# Mutating a nanobody against a *Xylella fastidiosa* fimbrial protein

The target, a fimbrial protein from *Xylella fastidiosa*: MSVAEADQGLISVRIDATQDKSMLPGVLGITPATDAASNVGIELVDVLNGNEHKIVFGQAIALGRTPVNASSTLQLPMRGRYIQTQTGKVGPGTANGTATFTVEYQ

The starting binder, a nanobody: QVQLQESGGGSVQAGGSLRLSCVASGSSSPLYIMDWYRQAPGKQRELVAGIFSSGRANYGDFVKGRFTISRDNAKNTVYLQMDSLKPEDTAVYYCAAIDSPYVEGAPEYWGHGTQVTVSS

Predicted complex (target, then binder):
Amino acid sequence: MSVAEADQGLISVRIDATQDKSMLPGVLGITPATDAASNVGIELVDVLNGNEHKIVFGQAIALGRTPVNASSTLQLPMRGRYIQTQTGKVGPGTANGTATFTVEYQ
Amino acid sequence: QVQLQESGGGSVQAGGSLRLSCVASGSSSPLYIMDWYRQAPGKQRELVAGIFSSGRANYGDFVKGRFTISRDNAKNTVYLQMDSLKPEDTAVYYCAAIDSPYVEGAPEYWGHGTQVTVSS
């Protein structure tokens, strides 16, 4: 490894959420509530380089290397969509979801 | 535009069987969900059974193993096999479909319905 490579850190993002009970890829479950919607989940994708990739919860996404003592910007473009997760109709109500993202350095 | 056409309805005595079919036209790919609903006079429309393009099926509680939903993705057709029919099953049966998993911007399609009459 060269000296220049040792002066750079890998930046990754890990996204965590409660998987929807349907187990559809990239779909998080909505928050339980008495007025929550039914038969719906939230699909999360990243849009790196123009390609959609469904989020694998708990799996780190490498964004790139940055110099150790310099500021830089790395982006993870993302999209969320409501999807129907059960046959029949989507029920009325709130459809809130929570995802935690963790920036990791190596 | 997707169009749905039901067939197979009719009159039958209690304990008998009928097989409903619904053919979807206007789509080149399998529809995400195809459902059967029913509506008896003076009652609200209720889900009888539904099936994903994957083949995973769900049933209304009143079915209790008497009905079986299936689909043929190559023909874009859904079937409802109805056995052990009861007078309470008398209703108009509607085919419905959704061609996309996404809630926003996904039109819902409905057939015209087919009458099922079960006499005691």

The site centers on a target strand, R81 to Q84, and the following loop, T85 to V90, with E43 on another strand nearby. The binder's CDR3 loop pairs with the first strand, backbone to backbone, while CDR1, CDR2 and framework residue L47 gather around Q84 and the target loop. Residues are numbered sequentially along each chain, not by an antibody scheme.

All structures and binding effects here are computed, not measured in a laboratory. Each variant is made from the running best and compared with it.

## 1. What does E to D at position 108 do?

The mutation is computed to be favorable and joins the running best. This CDR3 residue forms a salt bridge with target K89 both before and after. Aspartate offers the same charge on a shorter side chain, which may hold the pair together with less flexibility to give up.

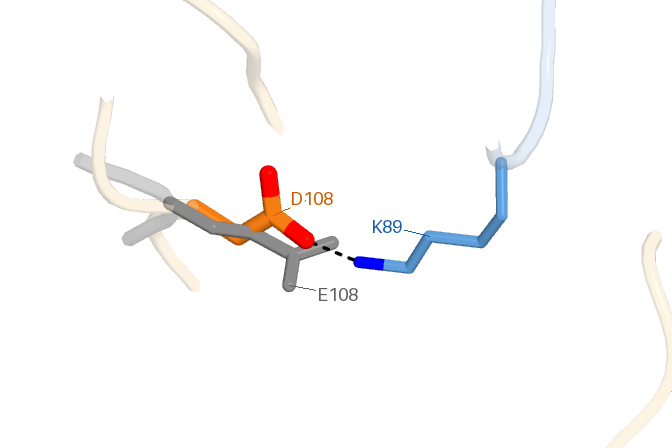
E to D at position 108 beside target K89, with the old side chain gray, the new one orange and the target blue. Only one of the repeated predictions is pictured each time, with dashes for its possible hydrogen bonds; some don't hold up in repeat predictions, and the text doesn't count them.

## 2. How does G to L at position 50 fare?

It is computed to be unfavorable, so glycine stays. In CDR2, G50 only grazes target T87. With leucine, the binder adopts a different pose, in which L50 brushes target R65. The original arrangement may have no room for a bulky side chain here.

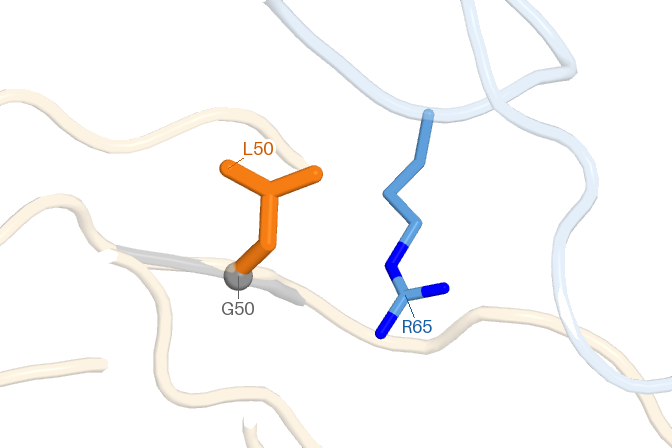
G to L at position 50 near target R65, with the old binder laid onto the new pose.

## 3. What comes of S to I at position 28 with P to T at position 107?

The pair is computed to be favorable, and both are carried forward. Neither position 28 in CDR1 nor 107 in CDR3 touches the target consistently, before or after. Elsewhere, binder Y37 comes to rest against target K89, and binder Y102 loses its hydrogen bond to target R81. These contacts do not clearly explain the gain, and neither mutation can be credited alone.

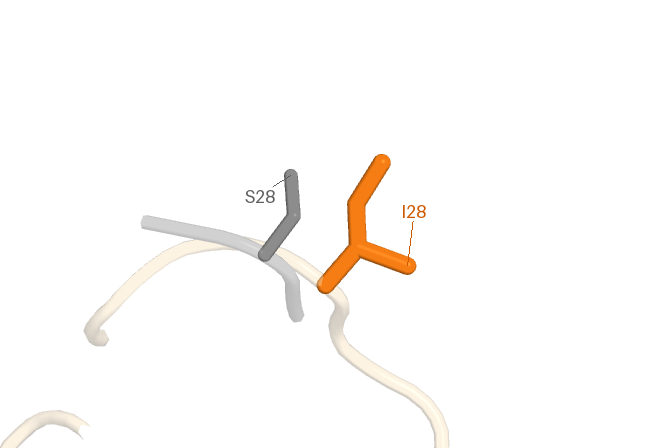
S to I at position 28, with no target residue close enough to draw.

## 4. What happens with Y to G at position 102?

This variant is computed to be strongly unfavorable and is dropped. The CDR3 tyrosine hydrogen-bonds to target E43 and lies against E43, R81 and I83, whereas glycine merely skims target Y82 and I83. Binder V103 gains contact with target Q84, but binder Y37 loses K89. Removing both a broad ring and its hydroxyl probably accounts for the cost.

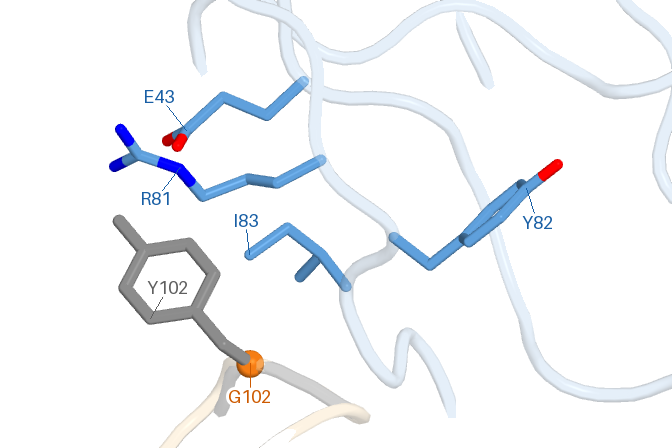
Y to G at position 102, with target E43, R81, Y82 and I83.

## 5. What is the effect of Y to E at position 32?

Computed to be favorable, this variant becomes the running best. In CDR1, Y32 rests on target Q84 and hydrogen-bonds to its backbone, while glutamate makes no lasting contact. Binder Y37 also leaves target K89. However, binder N58 gains hydrogen bonds to target Q86 and the backbone of T87, suggesting that a better seating of CDR2 outweighs the losses.

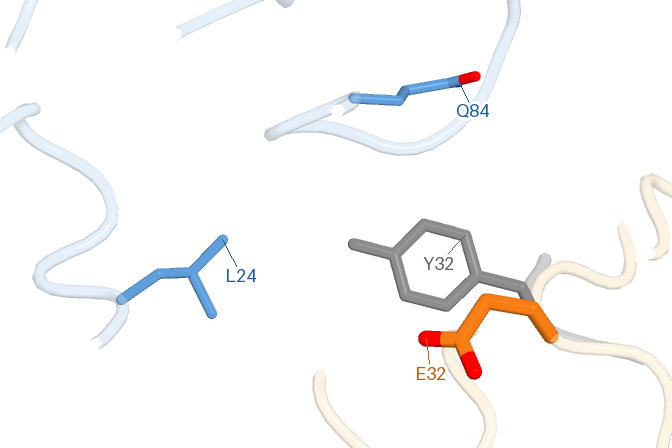
Y to E at position 32, with target L24 and Q84.

## 6. How about G to P at position 50?

Proline is computed to be strongly unfavorable and is not kept. Where glycine lightly touches target T87, this variant has no reliable pose from which to read contacts. Together with the leucine result, this suggests that the position needs glycine's small size or backbone freedom.

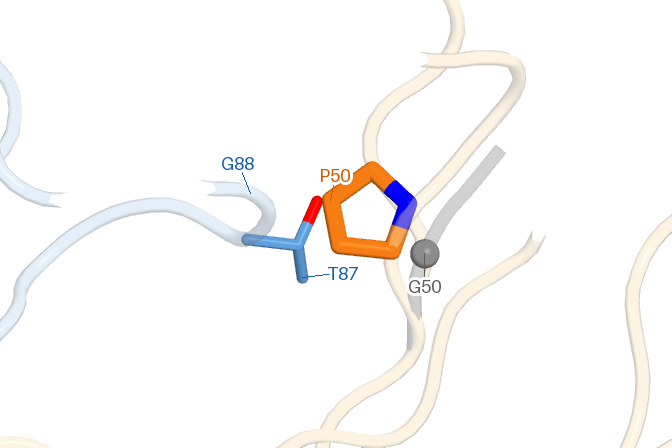
G to P at position 50, laid onto the earlier design's pose beside target T87 and G88.

## 7. What follows from D to S at position 35?

The change is computed to be highly unfavorable, and aspartate remains. D35 in CDR1 hydrogen-bonds to the backbone of target G88. Serine holds no stable contact, and the binder sits differently. It is probably too short to make a bond that helps anchor the target loop.

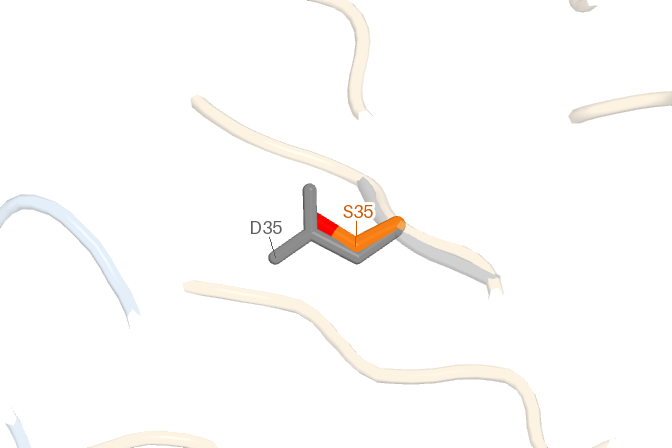
D to S at position 35, with the old binder laid onto the new pose and no target residue near enough to draw.

## 8. What do I to L at position 98 and V to A at position 103 do together?

They are computed to be strongly unfavorable, and neither CDR3 mutation is retained. Residue 98 grazes target Q84 and G88 either way. A103 keeps the backbone hydrogen bond with target Y82 but loses valine's packing against it, and binder N58 loses its bond to target Q86. The smaller nonpolar surface at 103 is a plausible cause, though this variant cannot separate the two mutations.

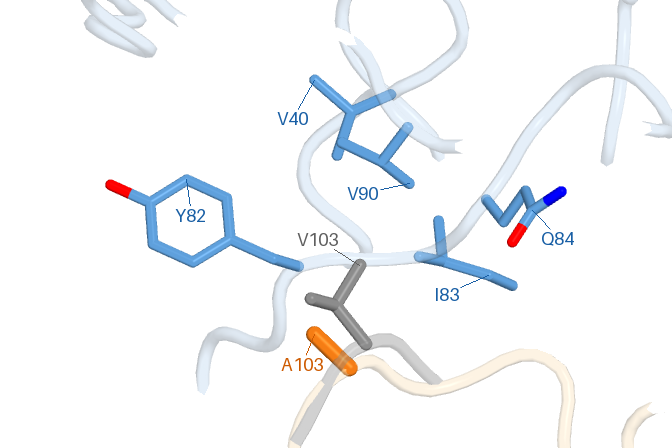
V to A at position 103, with target V40, Y82, I83, Q84 and V90.

## 9. How does F to M at position 52 fare with P to A at position 101?

The combination is computed to be unfavorable and is set aside. In CDR2, F52 covers target T85, Q86 and T87, while methionine covers only the first two. Binder N58 gains packing against Q86 but loses its bond to the T87 backbone. In CDR3, A101 preserves proline's contact with target I83 and backbone bond with Q84. Reduced loop coverage or a more flexible CDR3 could each contribute.

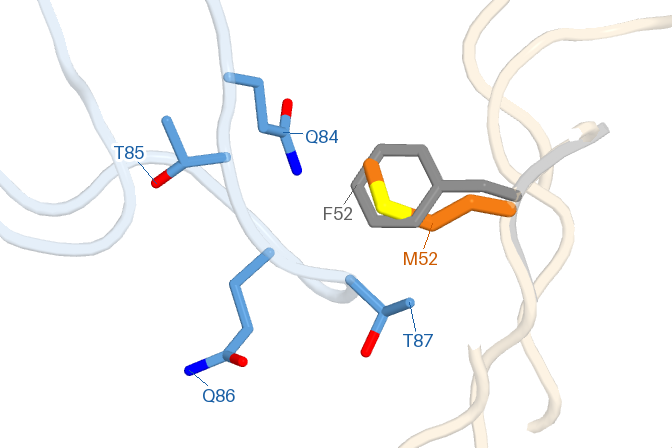
F to M at position 52, with target Q84 through T87.

## 10. What does F to S at position 52 do?

Serine is computed to be strongly unfavorable, so the running best stands. Packing across target T85 to T87 shrinks to a faint touch on T87, and binder N58 loses its hydrogen bonds to that residue's side chain and backbone. The phenyl ring seems both to cover the loop and to support the neighboring polar contacts.

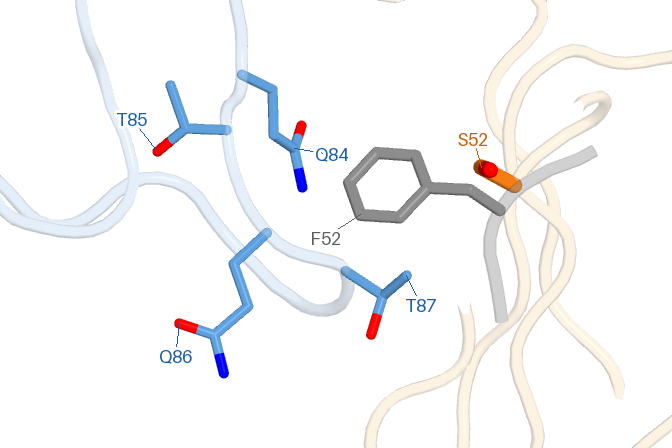
F to S at position 52, with target Q84 through T87.

## 11. What happens with N to R at position 58?

This mutation is computed to be highly unfavorable and is discarded. N58 in CDR2 hydrogen-bonds to target Q86, T87 and the T87 backbone, whereas the arginine variant cannot be placed with confidence. Asparagine's compact amide both donates and accepts hydrogen bonds, a role that long, positively charged arginine is unlikely to fill.

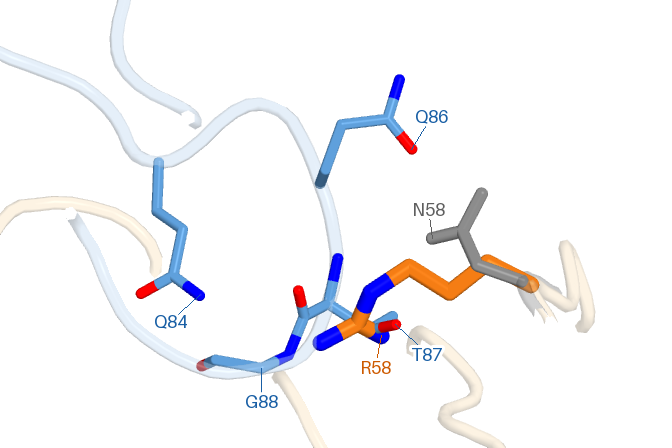
N to R at position 58, laid onto the earlier design's pose beside target Q84, Q86, T87 and G88.

## 12. How about F to H at position 52?

Histidine is computed to be strongly unfavorable, and phenylalanine stays. F52 lies across target T85 to T87, but no dependable pose emerges with H52. Being aromatic is apparently not enough when the ring is smaller and more polar.

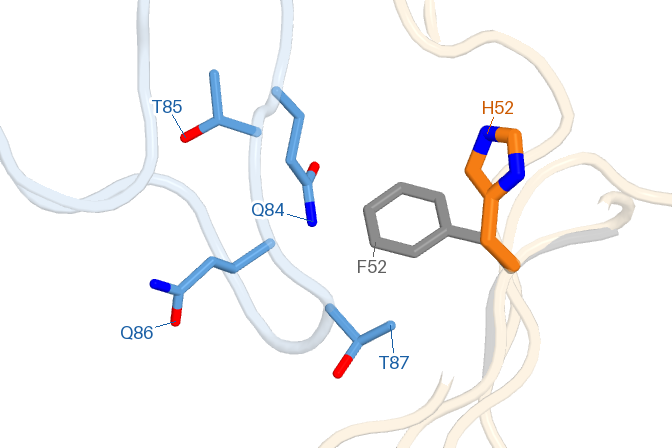
F to H at position 52, with target Q84 through T87.

## 13. What is the effect of I to Y at position 51?

The variant is computed to be unfavorable by a wide margin and is dropped. Both residues make only glancing contact with target T87, so the contacts do not explain the result. The larger tyrosine might disturb the binder's own packing beneath CDR2.

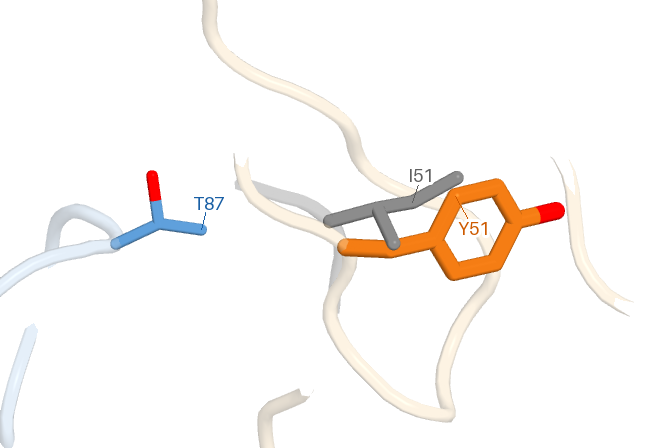
I to Y at position 51, beside target T87.

## 14. What comes of I to V at position 51?

It is computed to be about neutral, and the running best keeps isoleucine. The light touch on target T87 is unchanged. Valine is also branched and nonpolar, so it may fill the same structural role.

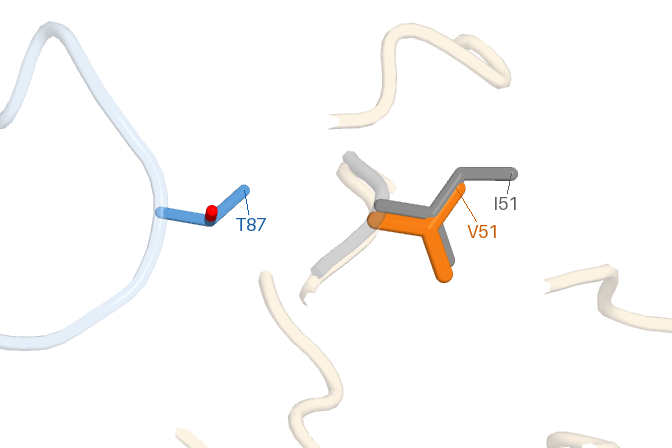
I to V at position 51, beside target T87.

## 15. How does F to I at position 52 fare?

Computed to be strongly unfavorable, it is not adopted. Isoleucine only brushes target T87 instead of covering T85 to T87. Binder R56 loses a hydrogen bond to the target's T85 backbone, and binder N58 loses those to Q86 and the T87 backbone. Hydrophobicity alone appears insufficient without the ring's reach and flat face.

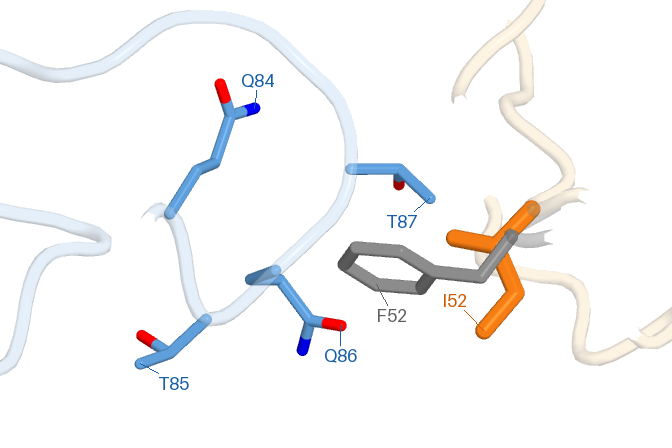
F to I at position 52, with target Q84 through T87.

## 16. What follows from V to G at position 103?

Glycine is computed to be highly unfavorable, so valine remains. V103 packs against target Y82 and pairs with its backbone, while the variant's placement is uncertain. Valine suits an extended strand, and glycine probably loosens this stretch of CDR3 as well as removing the packing.

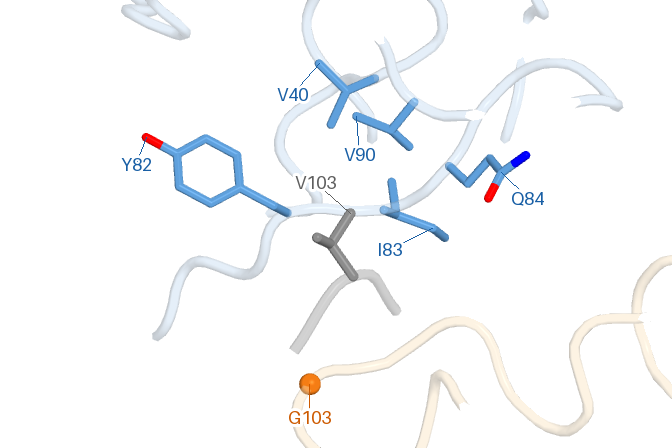
V to G at position 103, laid onto the earlier design's pose beside target V40, Y82, I83, Q84 and V90.

## 17. What does F to Q at position 52 do?

The mutation is computed to be strongly unfavorable and is not kept. Glutamine merely skims target T85 and T87, where phenylalanine packs closely. Binder R56 loses its bond to the T85 backbone, and binder N58 its bonds to target Q86 and the T87 backbone. A flexible polar chain seems a poor substitute for the ring, even against a polar loop.

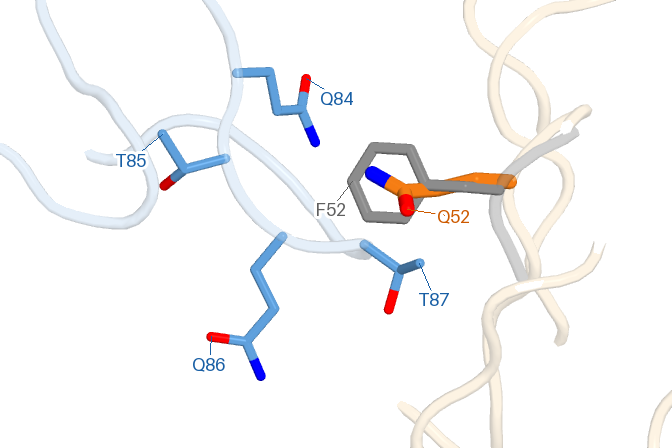
F to Q at position 52, with target Q84 through T87.

## Which design is best overall?

The best design is variant 5: QVQLQESGGGSVQAGGSLRLSCVASGSISPLEIMDWYRQAPGKQRELVAGIFSSGRANYGDFVKGRFTISRDNAKNTVYLQMDSLKPEDTAVYYCAAIDSPYVEGATDYWGHGTQVTVSS

It carries S to I at position 28, Y to E at position 32, P to T at position 107 and E to D at position 108. Together they are computed to be strongly favorable relative to the start, and the interface is predicted with confidence.

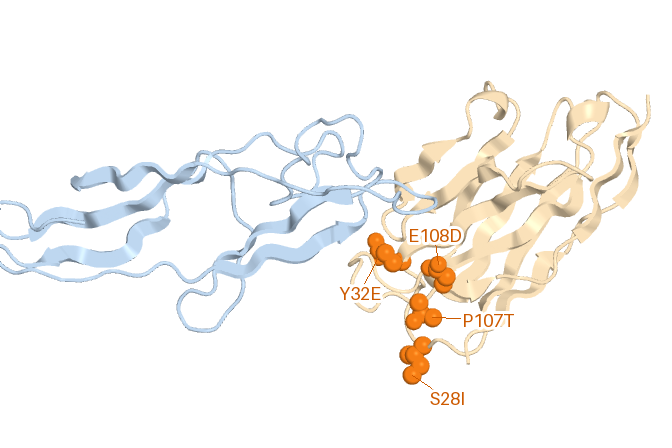
The whole final complex, with the target pale blue, the binder pale orange and side chains that differ from the start as orange spheres.

## What does this target want from a binder?

Along the target strand, the predictions favor a CDR3 that pairs backbones through P101 and V103. Valine supplies nonpolar packing against target Y82, and binder Y102 supplies a ring and a hydrogen bond to target E43. At position 108, aspartate is preferred to glutamate opposite target K89.

At the target loop, they favor a flat, nonpolar phenylalanine at binder position 52, surrounded by hydrogen bonds: R56 to target T85, N58 to Q86 and T87, and D35 to G88. Binder I33 and L47 add packing but are untested, while Y32's contact can be given up.

The predictions argue against replacing F52, D35 or N58 with the residues tried, or stripping the side chains from positions 102 and 103. They also disfavor leucine or proline at 50 and tyrosine at 51, even though those positions hardly meet the target.